# Designing a minibinder for a winged helix domain

The target is a winged helix DNA-binding domain-containing protein from Actinomycetes.

Target sequence: MSGRSVQLDGHLGRVLILLRHFGSTGETPLEGLTKLAKLDFLMRYPAFTDRLLAELGADWELGTEPTESEQLAVESRMVRYKYGPWDDRYYPVLGSLAGLGLITVTKKGRALVMNLTVSGAAVAADLANHEDWSQVDLRASFLHRHFDVTGSRLKKLIYTKLPEVVDRPIRTTI

Starting binder sequence: MSSALLATLREKIGALDDKYIKFGEDFVDEIMAAQDLADDDDADDETEAAAAKLVDRLYDYLQSFVDEFREILR

This is the structural model for those sequences.
Amino acid sequence: MSGRSVQLDGHLGRVLILLRHFGSTGETPLEGLTKLAKLDFLMRYPAFTDRLLAELGADWELGTEPTESEQLAVESRMVRYKYGPWDDRYYPVLGSLAGLGLITVTKKGRALVMNLTVSGAAVAADLANHEDWSQVDLRASFLHRHFDVTGSRLKKLIYTKLPEVVDRPIRTTI
Amino acid sequence: MSSALLATLREKIGALDDKYIKFGEDFVDEIMAAQDLADDDDADDETEAAAAKLVDRLYDYLQSFVDEFREILR
């Protein structure tokens, strides 16, 4: 695994791709960092996503399923917290994206609301067409079709159907 | 832009990232509770007020990151 800057680039791209599909619709905007974290958990842990799909009576679509490498590799830095899985990199990731003018972050009551700017949408679209990112984009589009629900409902789904996430001690890696 | 300048920018951004990772570790439970309550219709008024205050703190810390990040790029 390469240095810190490479890991940050992966987080930046994945968040832009998630916002490309979840953040711009107006019907179920991406409200709340925990919703972002739960969606990113489903992106990063396809074995758990596969189990949720089975519980819903659904299957992966062609091109969205986990690769053999992903089934064997672990992006292991998400941590178990009381309200779901979390990655301590989300603050600097969102700050960097906002600092680059690629997203906006606003307050709405007790939630942060995140959206792509015009520039961010253009970058996310370019990423979606890049060979290294096109499968990430397909998977995010698939997640949008199956898991475009509230953060509270995502929490309920993860915690009732994935006991190995819930049963871990708080602040331990998943 | 020179290689030395790019390396300096990456180092400064890395140090800023580390500072704000520490913030997340110190307050994550409170912040996650506040963010997750955005979708919870059952929260009472006292809980909603406490959550909104935590979101204000999170927003302020994020804006501090954004300000520092933009200074590095200037």
């Amino acid at each position: 695994m390469s240095g810190r800057s490479v890991q940050l680039d992966g987080h930046l791209g994945r968040v832009l791709i998630l916002l490309r599909h979840f953040g711009s619709t107006g019907e179920t905007p991406l409200e709340g960092l925990t919703k972002l974290a739960k969606l990113d958990f489903l992106m990063r842990y396809p074995a758990f996503t596969d189990r949720l799909l089975a519980e819903l009576g659904a299957d992966w679509e062609l091109g969205t399923e986990p690769t053999e490498s992903e089934q064997l590799a672990v992006e292991s830095r998400m941590v178990r917290y009381k309200y779901g899985p979390w990655d301590d990199r989300y603050y600097p990731v969102l700050g960097s994206l906002a600092g680059l003018g690629l997203i906006t972050v606003t307050k709405k009551g007790r939630a942060l609301v995140m959206n792509l700017t015009v520039s961010g949408a253009a970058v996310a679209a370019d990423l979606a067409n890049h060979e290294d990112w096109s499968q990430v984009d397909l998977r995010a589009s698939f997640l949008h079709r199956h898991f475009d629900v509230t953060g509270s409902r995502l929490k309920k789904l993860i915690y009732t159907k994935l006991p190995e996430v819930v049963d871990r001690p708080i602040r331990t890696t998943i | 832009m020179s290689s030395a300048l790019l390396a300096t920018l990456r180092e400064k951004i890395g140090a800023l990232d580390d500072k704000y990772i520490k913030f997340g570790e110190d307050f994550v439970d409170e912040i996650m509770a506040a963010q997750d309550l955005a979708d919870d219709d059952d929260a009472d008024d006292e809980t909603e007020a406490a959550a909104a205050k935590l979101v204000d703190r999170l927003y302020d810390y994020l804006q501090s990151f954004v300000d520092e990040f933009r200074e590095i790029l200037r």

Every structure and binding outcome here is predicted by computation, and none has been measured.

## Round 1: D36K

Q: Is binding to the target preserved in the D36K variant?

A: No, predicted binding is greatly reduced. In the parent sequence, meaning the best design so far, Asp36 on the binder's first helix forms salt bridges with target Lys38 and Lys155 and rests against Tyr83. With lysine there, the binder has no reliable placement, probably because a positive charge now faces positive neighbours. Asp36 stays.

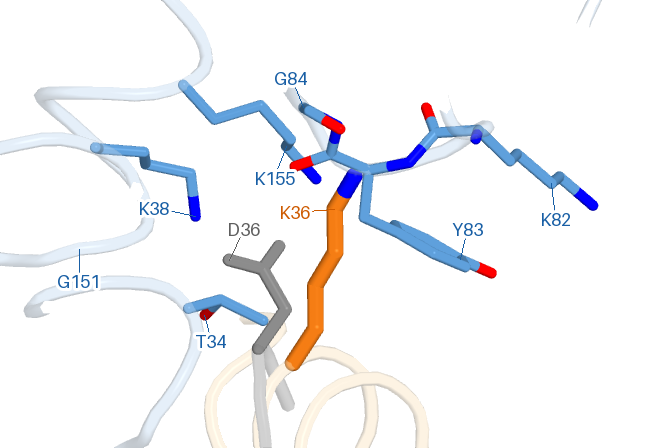
D36K laid onto the earlier pose near target Lys38, Tyr83 and Lys155, with the old side chain gray, the new one orange and target residues blue. Here and below, any dashes link polar atoms that lie close in one sampled model; the description keeps to bonds found in a majority of the models.

## Round 2: V55A

Q: What's the predicted effect of V55A on binding?

A: Negative, and strongly so. Val55, on the binder's second helix, nestles against target Lys107, Arg110, Ala111 and Leu112. The alanine variant yields no trustworthy pose, which suggests that a lone methyl group is too small to fill this spot. Val55 stays.

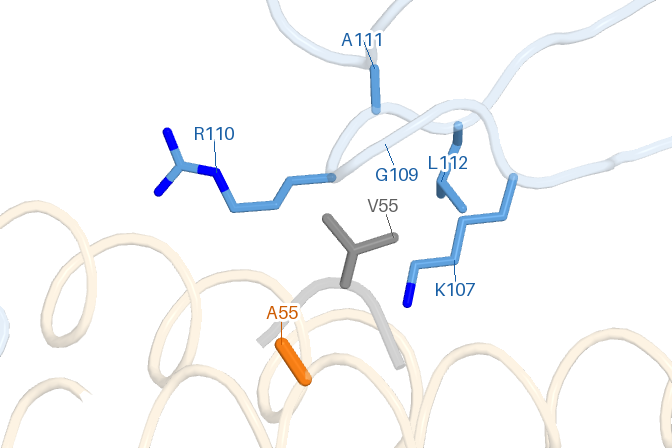
V55A beside target Lys107, Arg110, Ala111 and Leu112.

## Round 3: Q35R and D39E

Q: How is binding affected by Q35R and D39E together?

A: Negatively, in the prediction. Late in the first helix, binder Gln35 hydrogen-bonds to the backbone of target Leu33, and binder Asp39 to that of Gly151 and Ser152. The longer replacements lose these bonds. Arg35 lies against target Thr34 and Trp86, while Glu39 bonds to Thr34 and pairs with Lys38. The new contacts apparently fail to compensate, though neither swap can be blamed alone. Both are dropped.

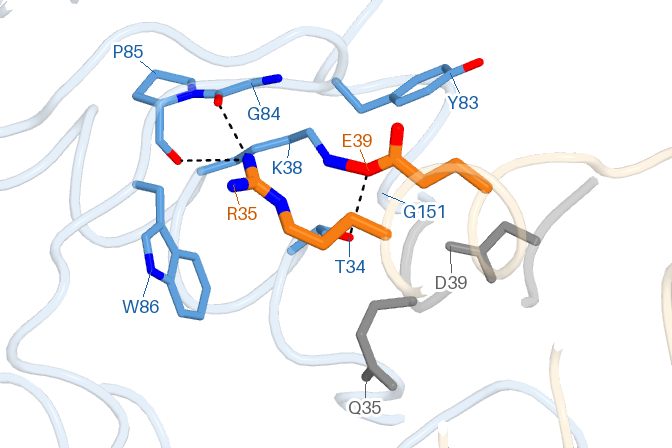
Q35R and D39E near target Thr34, Lys38, Trp86 and Gly151.

## Round 4: D17N

Q: Could you tell me whether D17N improves this binder's affinity?

A: Yes, predicted affinity improves. Asp17, in the binder's first helix, pairs with target Arg89 and touches Pro92. Asparagine, similar in shape but uncharged, keeps only the Pro92 contact. Elsewhere, the backbone of binder Leu62 gains a hydrogen bond to target Tyr91, while binder Asp29 loses its salt bridge with Arg171. These contacts do not clearly explain the gain. D17N joins the parent sequence.

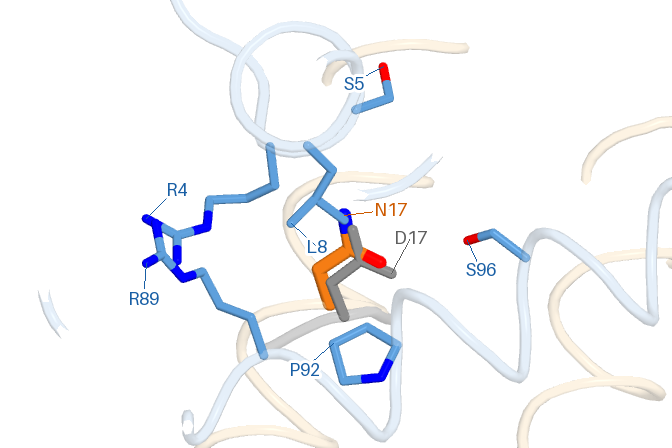
D17N near target Leu8, Arg89 and Pro92.

## Round 5: F65Y

Q: How does the F65Y variant compare with the parent sequence in affinity?

A: The two are predicted to match closely. Phe65, on the binder's second helix, lies over target Pro92 and Gly95. Tyrosine does likewise and adds a hydrogen bond to target Ser96. The shared ring probably does the work, since a hydroxyl must trade bonds with water for any it makes here. Phe65 stays.

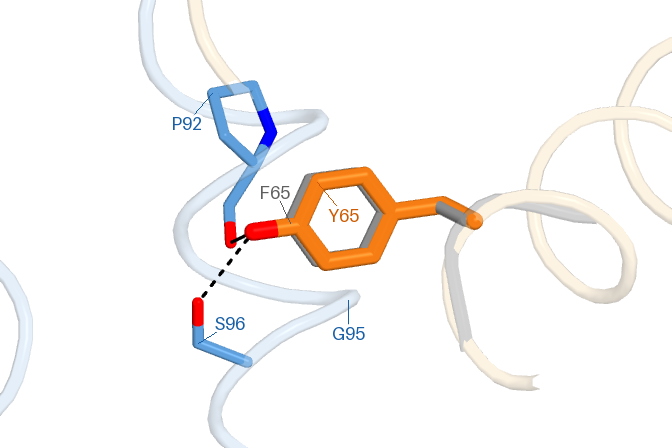
F65Y against target Pro92, Gly95 and Ser96.

## Round 6: G14V and Y59N

Q: Is binding preserved with G14V and Y59N?

A: No, modelled binding is reduced. In the binder's first helix, Gly14 has no stable contact, and valine merely grazes target Arg4. In the second, Tyr59 spans target Thr106, Lys107 and Leu112, whereas asparagine reaches only Leu112. Losing the broad ring is a plausible cause, but the pairing leaves that unproven. Neither swap is kept.

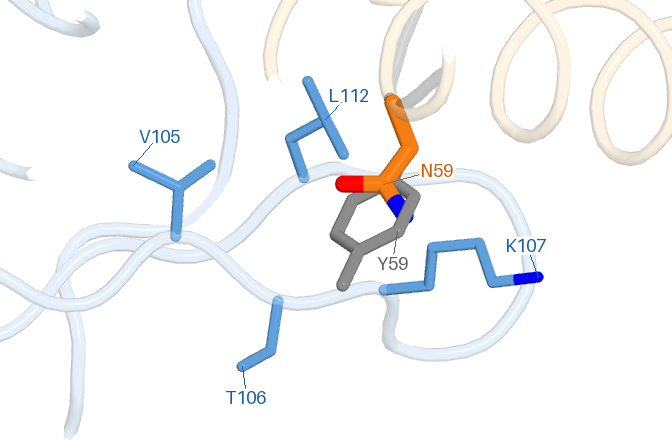
Y59N beside target Val105, Thr106, Lys107 and Leu112.

## Round 7: D29E

Q: What is the expected effect of D29E on binding?

A: Neutral. Asp29, in the binder's first helix, only brushes target Ile170. The longer glutamate reaches target Arg171 and forms a salt bridge, but this pairing seems to be worth little, perhaps because water competes for both charges. The parent sequence is unchanged.

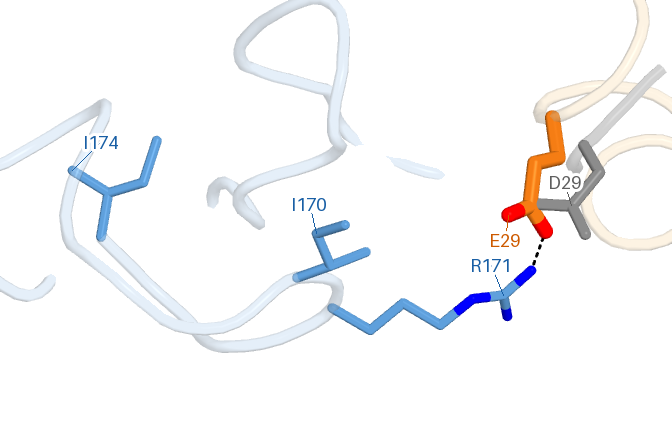
D29E near target Ile170, Arg171 and Ile174.

## Round 8: I31Q and D56S

Q: How do I31Q and D56S affect binding?

A: Positively, according to the model. On the binder's first helix, Gln31 leans on target Trp86 as isoleucine does. On the second, Ser56 replaces aspartate's salt bridge to target Lys107 with a hydrogen bond. Binder Leu58, Tyr61 and Leu62 also lose interactions with target Tyr91, so the contacts offer no obvious reason for the gain. Both swaps carry forward, with their separate effects unknown.

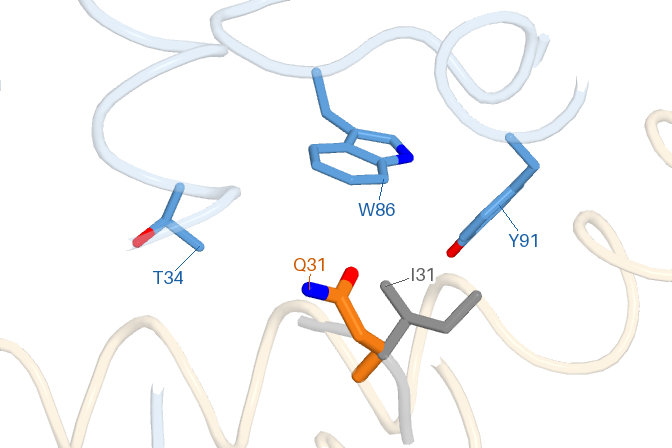
I31Q near target Thr34, Trp86 and Tyr91.

## Round 9: E25K and Y61F

Q: Do E25K and Y61F improve affinity for the target?

A: Yes, computed affinity rises. Glu25, in the binder's first helix, sits close to the like-charged target Asp88, and lysine turns that repulsion into a salt bridge. In the second helix, Tyr61 makes no lasting contact, whereas the less polar phenylalanine settles against target Tyr91. Either change could account for the improvement, and both enter the parent sequence.

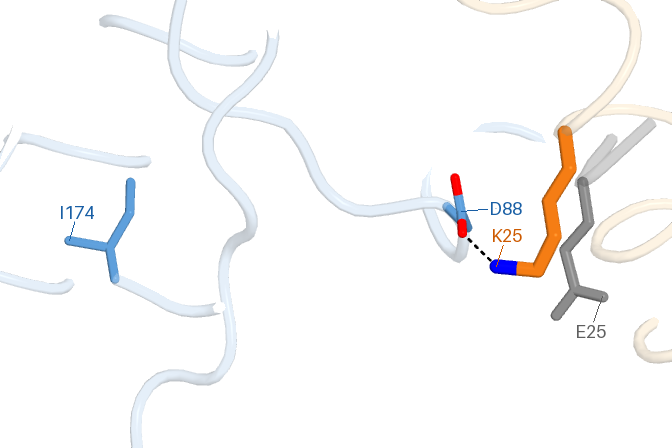
E25K near target Asp88 and Ile174.

## Round 10: L37K

Q: How does the L37K variant measure up against the parent sequence?

A: It is predicted to outperform it. Leu37, at the end of the binder's first helix, skims target Arg110, and lysine makes no consistent contact. Farther away, binder Asn17 and Asp18 gain hydrogen bonds to the backbone of target Val6, and binder Ile21 meets the same valine, while some contacts with target Leu33 and Arg110 fade. The benefit may come indirectly, from a shift in how the helix sits. L37K is kept.

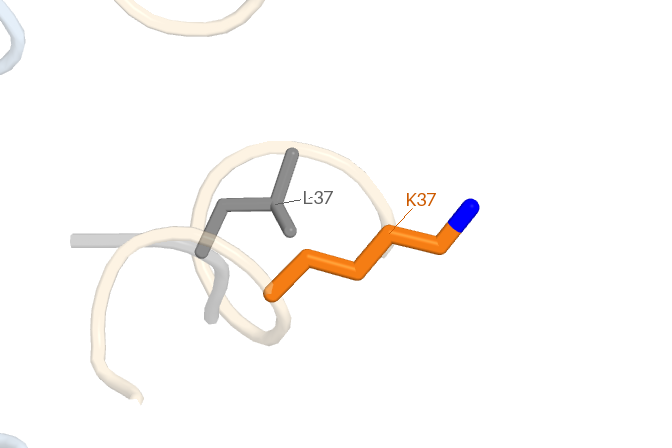
L37K with the old binder laid onto the new pose and no target residue close enough to draw.

## Round 11: V28W

Q: Does the V28W variant preserve binding?

A: No, predicted binding falls. Val28, in the binder's first helix, fits against target Trp86. Tryptophan touches Tyr81 as well, but binder Asp18 loses its hydrogen bond to target Val6, and binder Gln31 its bond to Tyr91. The bulky ring may be nudging the helix out of place. Val28 stays.

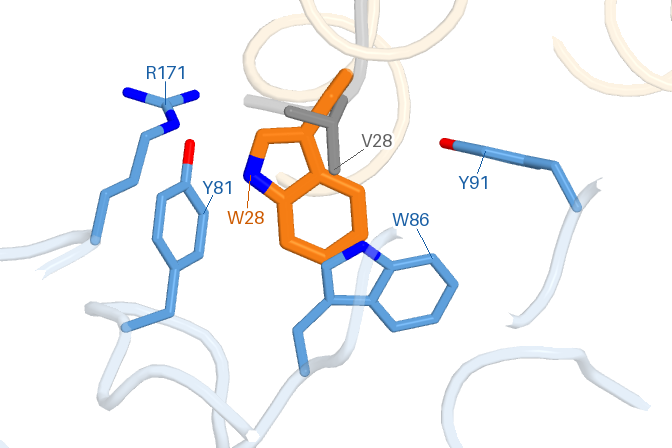
V28W among target Tyr81, Trp86, Tyr91 and Arg171.

## Round 12: G14Q

Q: What verdict describes the predicted effect of G14Q on binding?

A: Neutral. Gly14, in the binder's first helix, now lightly touches target Ser5, Val6 and Gln7, and glutamine just brushes Gln7. Binder Asn17 and Asp18 lose their bonds to the target Val6 backbone at no clear cost, so those bonds seem dispensable. Gly14 stays.

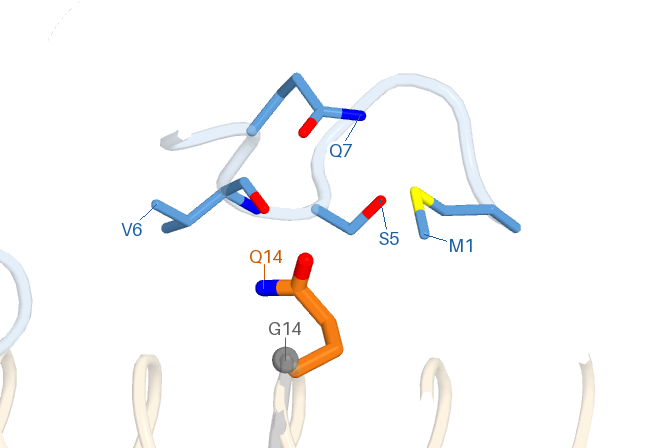
G14Q near target Ser5, Val6 and Gln7.

## Round 13: M32F and A38L

Q: How is binding affected by M32F and A38L?

A: It isn't, really, as far as the prediction goes. In the binder's first helix, Met32 sits among target Tyr81, Tyr83 and Trp86, and phenylalanine trades Tyr81 for Thr34. Leu38 touches target Arg110 as alanine does, but without the backbone hydrogen bond. Binder Asp36 gains a salt bridge with target Lys38, while binder Asp39 loses one with Arg110. Gains and losses may cancel, and neither swap is adopted.

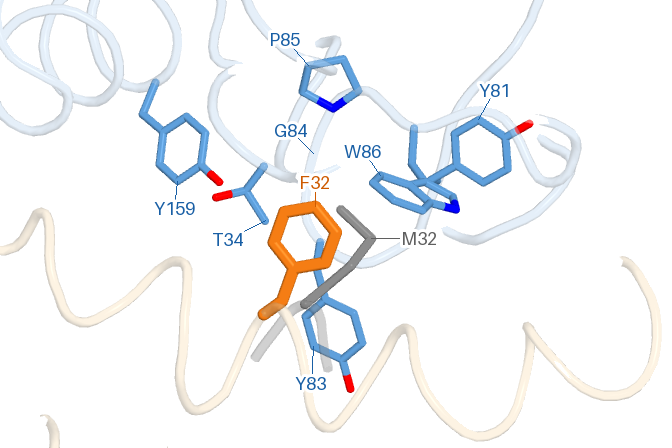
M32F among target Thr34, Tyr81, Tyr83 and Trp86.

## Round 14: R70Y

Q: Would you tell me whether R70Y improves affinity?

A: No, affinity is expected to drop. Arg70, near the end of the binder's second helix, hydrogen-bonds to the backbone of target Ala98 and Gly99, at the end of a target helix. Tyrosine holds no steady contact. Arginine's reach and positive charge probably suit the backbone oxygens exposed at such a helix end. Arg70 stays.

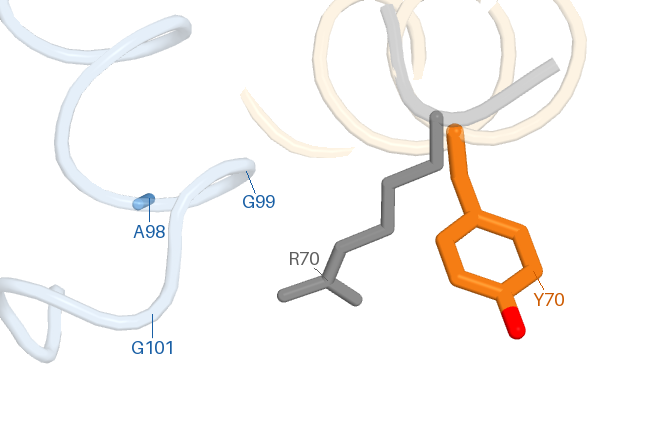
R70Y near target Ala98, Gly99 and Gly101.

## Round 15: V28P and A52E

Q: How does a variant with V28P and A52E compare with the parent sequence?

A: Its predicted affinity falls short. Binder Pro28 loses valine's contact with target Trp86, and binder Gln31 loses its bond to Tyr91. In the second helix, Glu52 keeps alanine's contact with target Arg110 and adds Gly109. Proline lacks a backbone amide hydrogen and may distort the first helix, though its effect is not isolated. Both swaps are dropped.

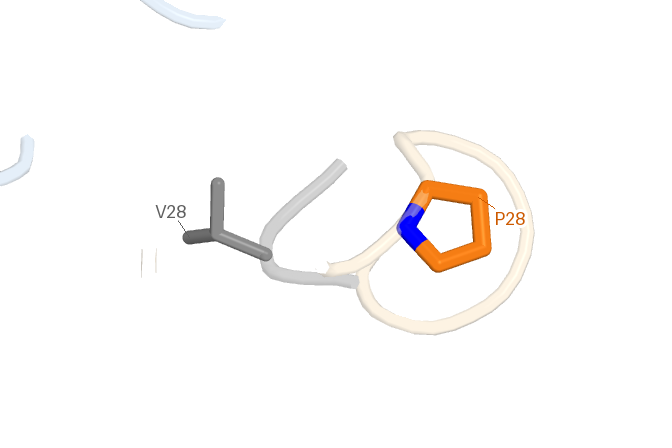
V28P with the old binder laid onto the new pose and no target residue close enough to draw.

## What this target wants from a binder

The best design comes from round 10 and carries D17N, E25K, I31Q, L37K, D56S and Y61F. It is predicted to bind far better than the starting design, with a confidently modelled interface.

Final binder sequence: MSSALLATLREKIGALNDKYIKFGKDFVDEQMAAQDKADDDDADDETEAAAAKLVSRLYDFLQSFVDEFREILR

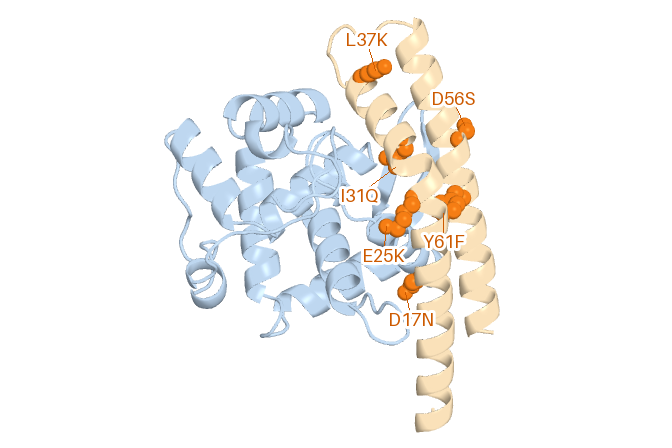
The final complex, with the target pale blue, the binder pale orange and side chains that differ from the start as orange spheres.

On the binder's first helix, the predictions favor an acid at position 36 facing target Lys155, a compact valine at 28 against Trp86, and a sizeable nonpolar residue at 32 beside Tyr83. They also favor neutral asparagine at 17 and lysine over leucine at 37. Lys25 opposite target Asp88 and Gln31 near Tyr91 belong to favored pairs of swaps.

On the second helix, they favor valine's bulk at 55 against target Arg110, Ala111 and Leu112, and arginine at 70 for the backbone of Ala98 and Gly99. Either phenylalanine or tyrosine serves at 65. Binder Tyr59, Ser56 and Phe61 also line the interface, though none is tested alone.

The predictions argue most strongly against lysine at binder position 36 and alanine at 55. They also disfavor tryptophan at 28, tyrosine at 70, and the pairs Q35R with D39E, G14V with Y59N, and V28P with A52E. An extra salt bridge or hydrogen bond, as at binder position 29 or 65, need not improve predicted binding.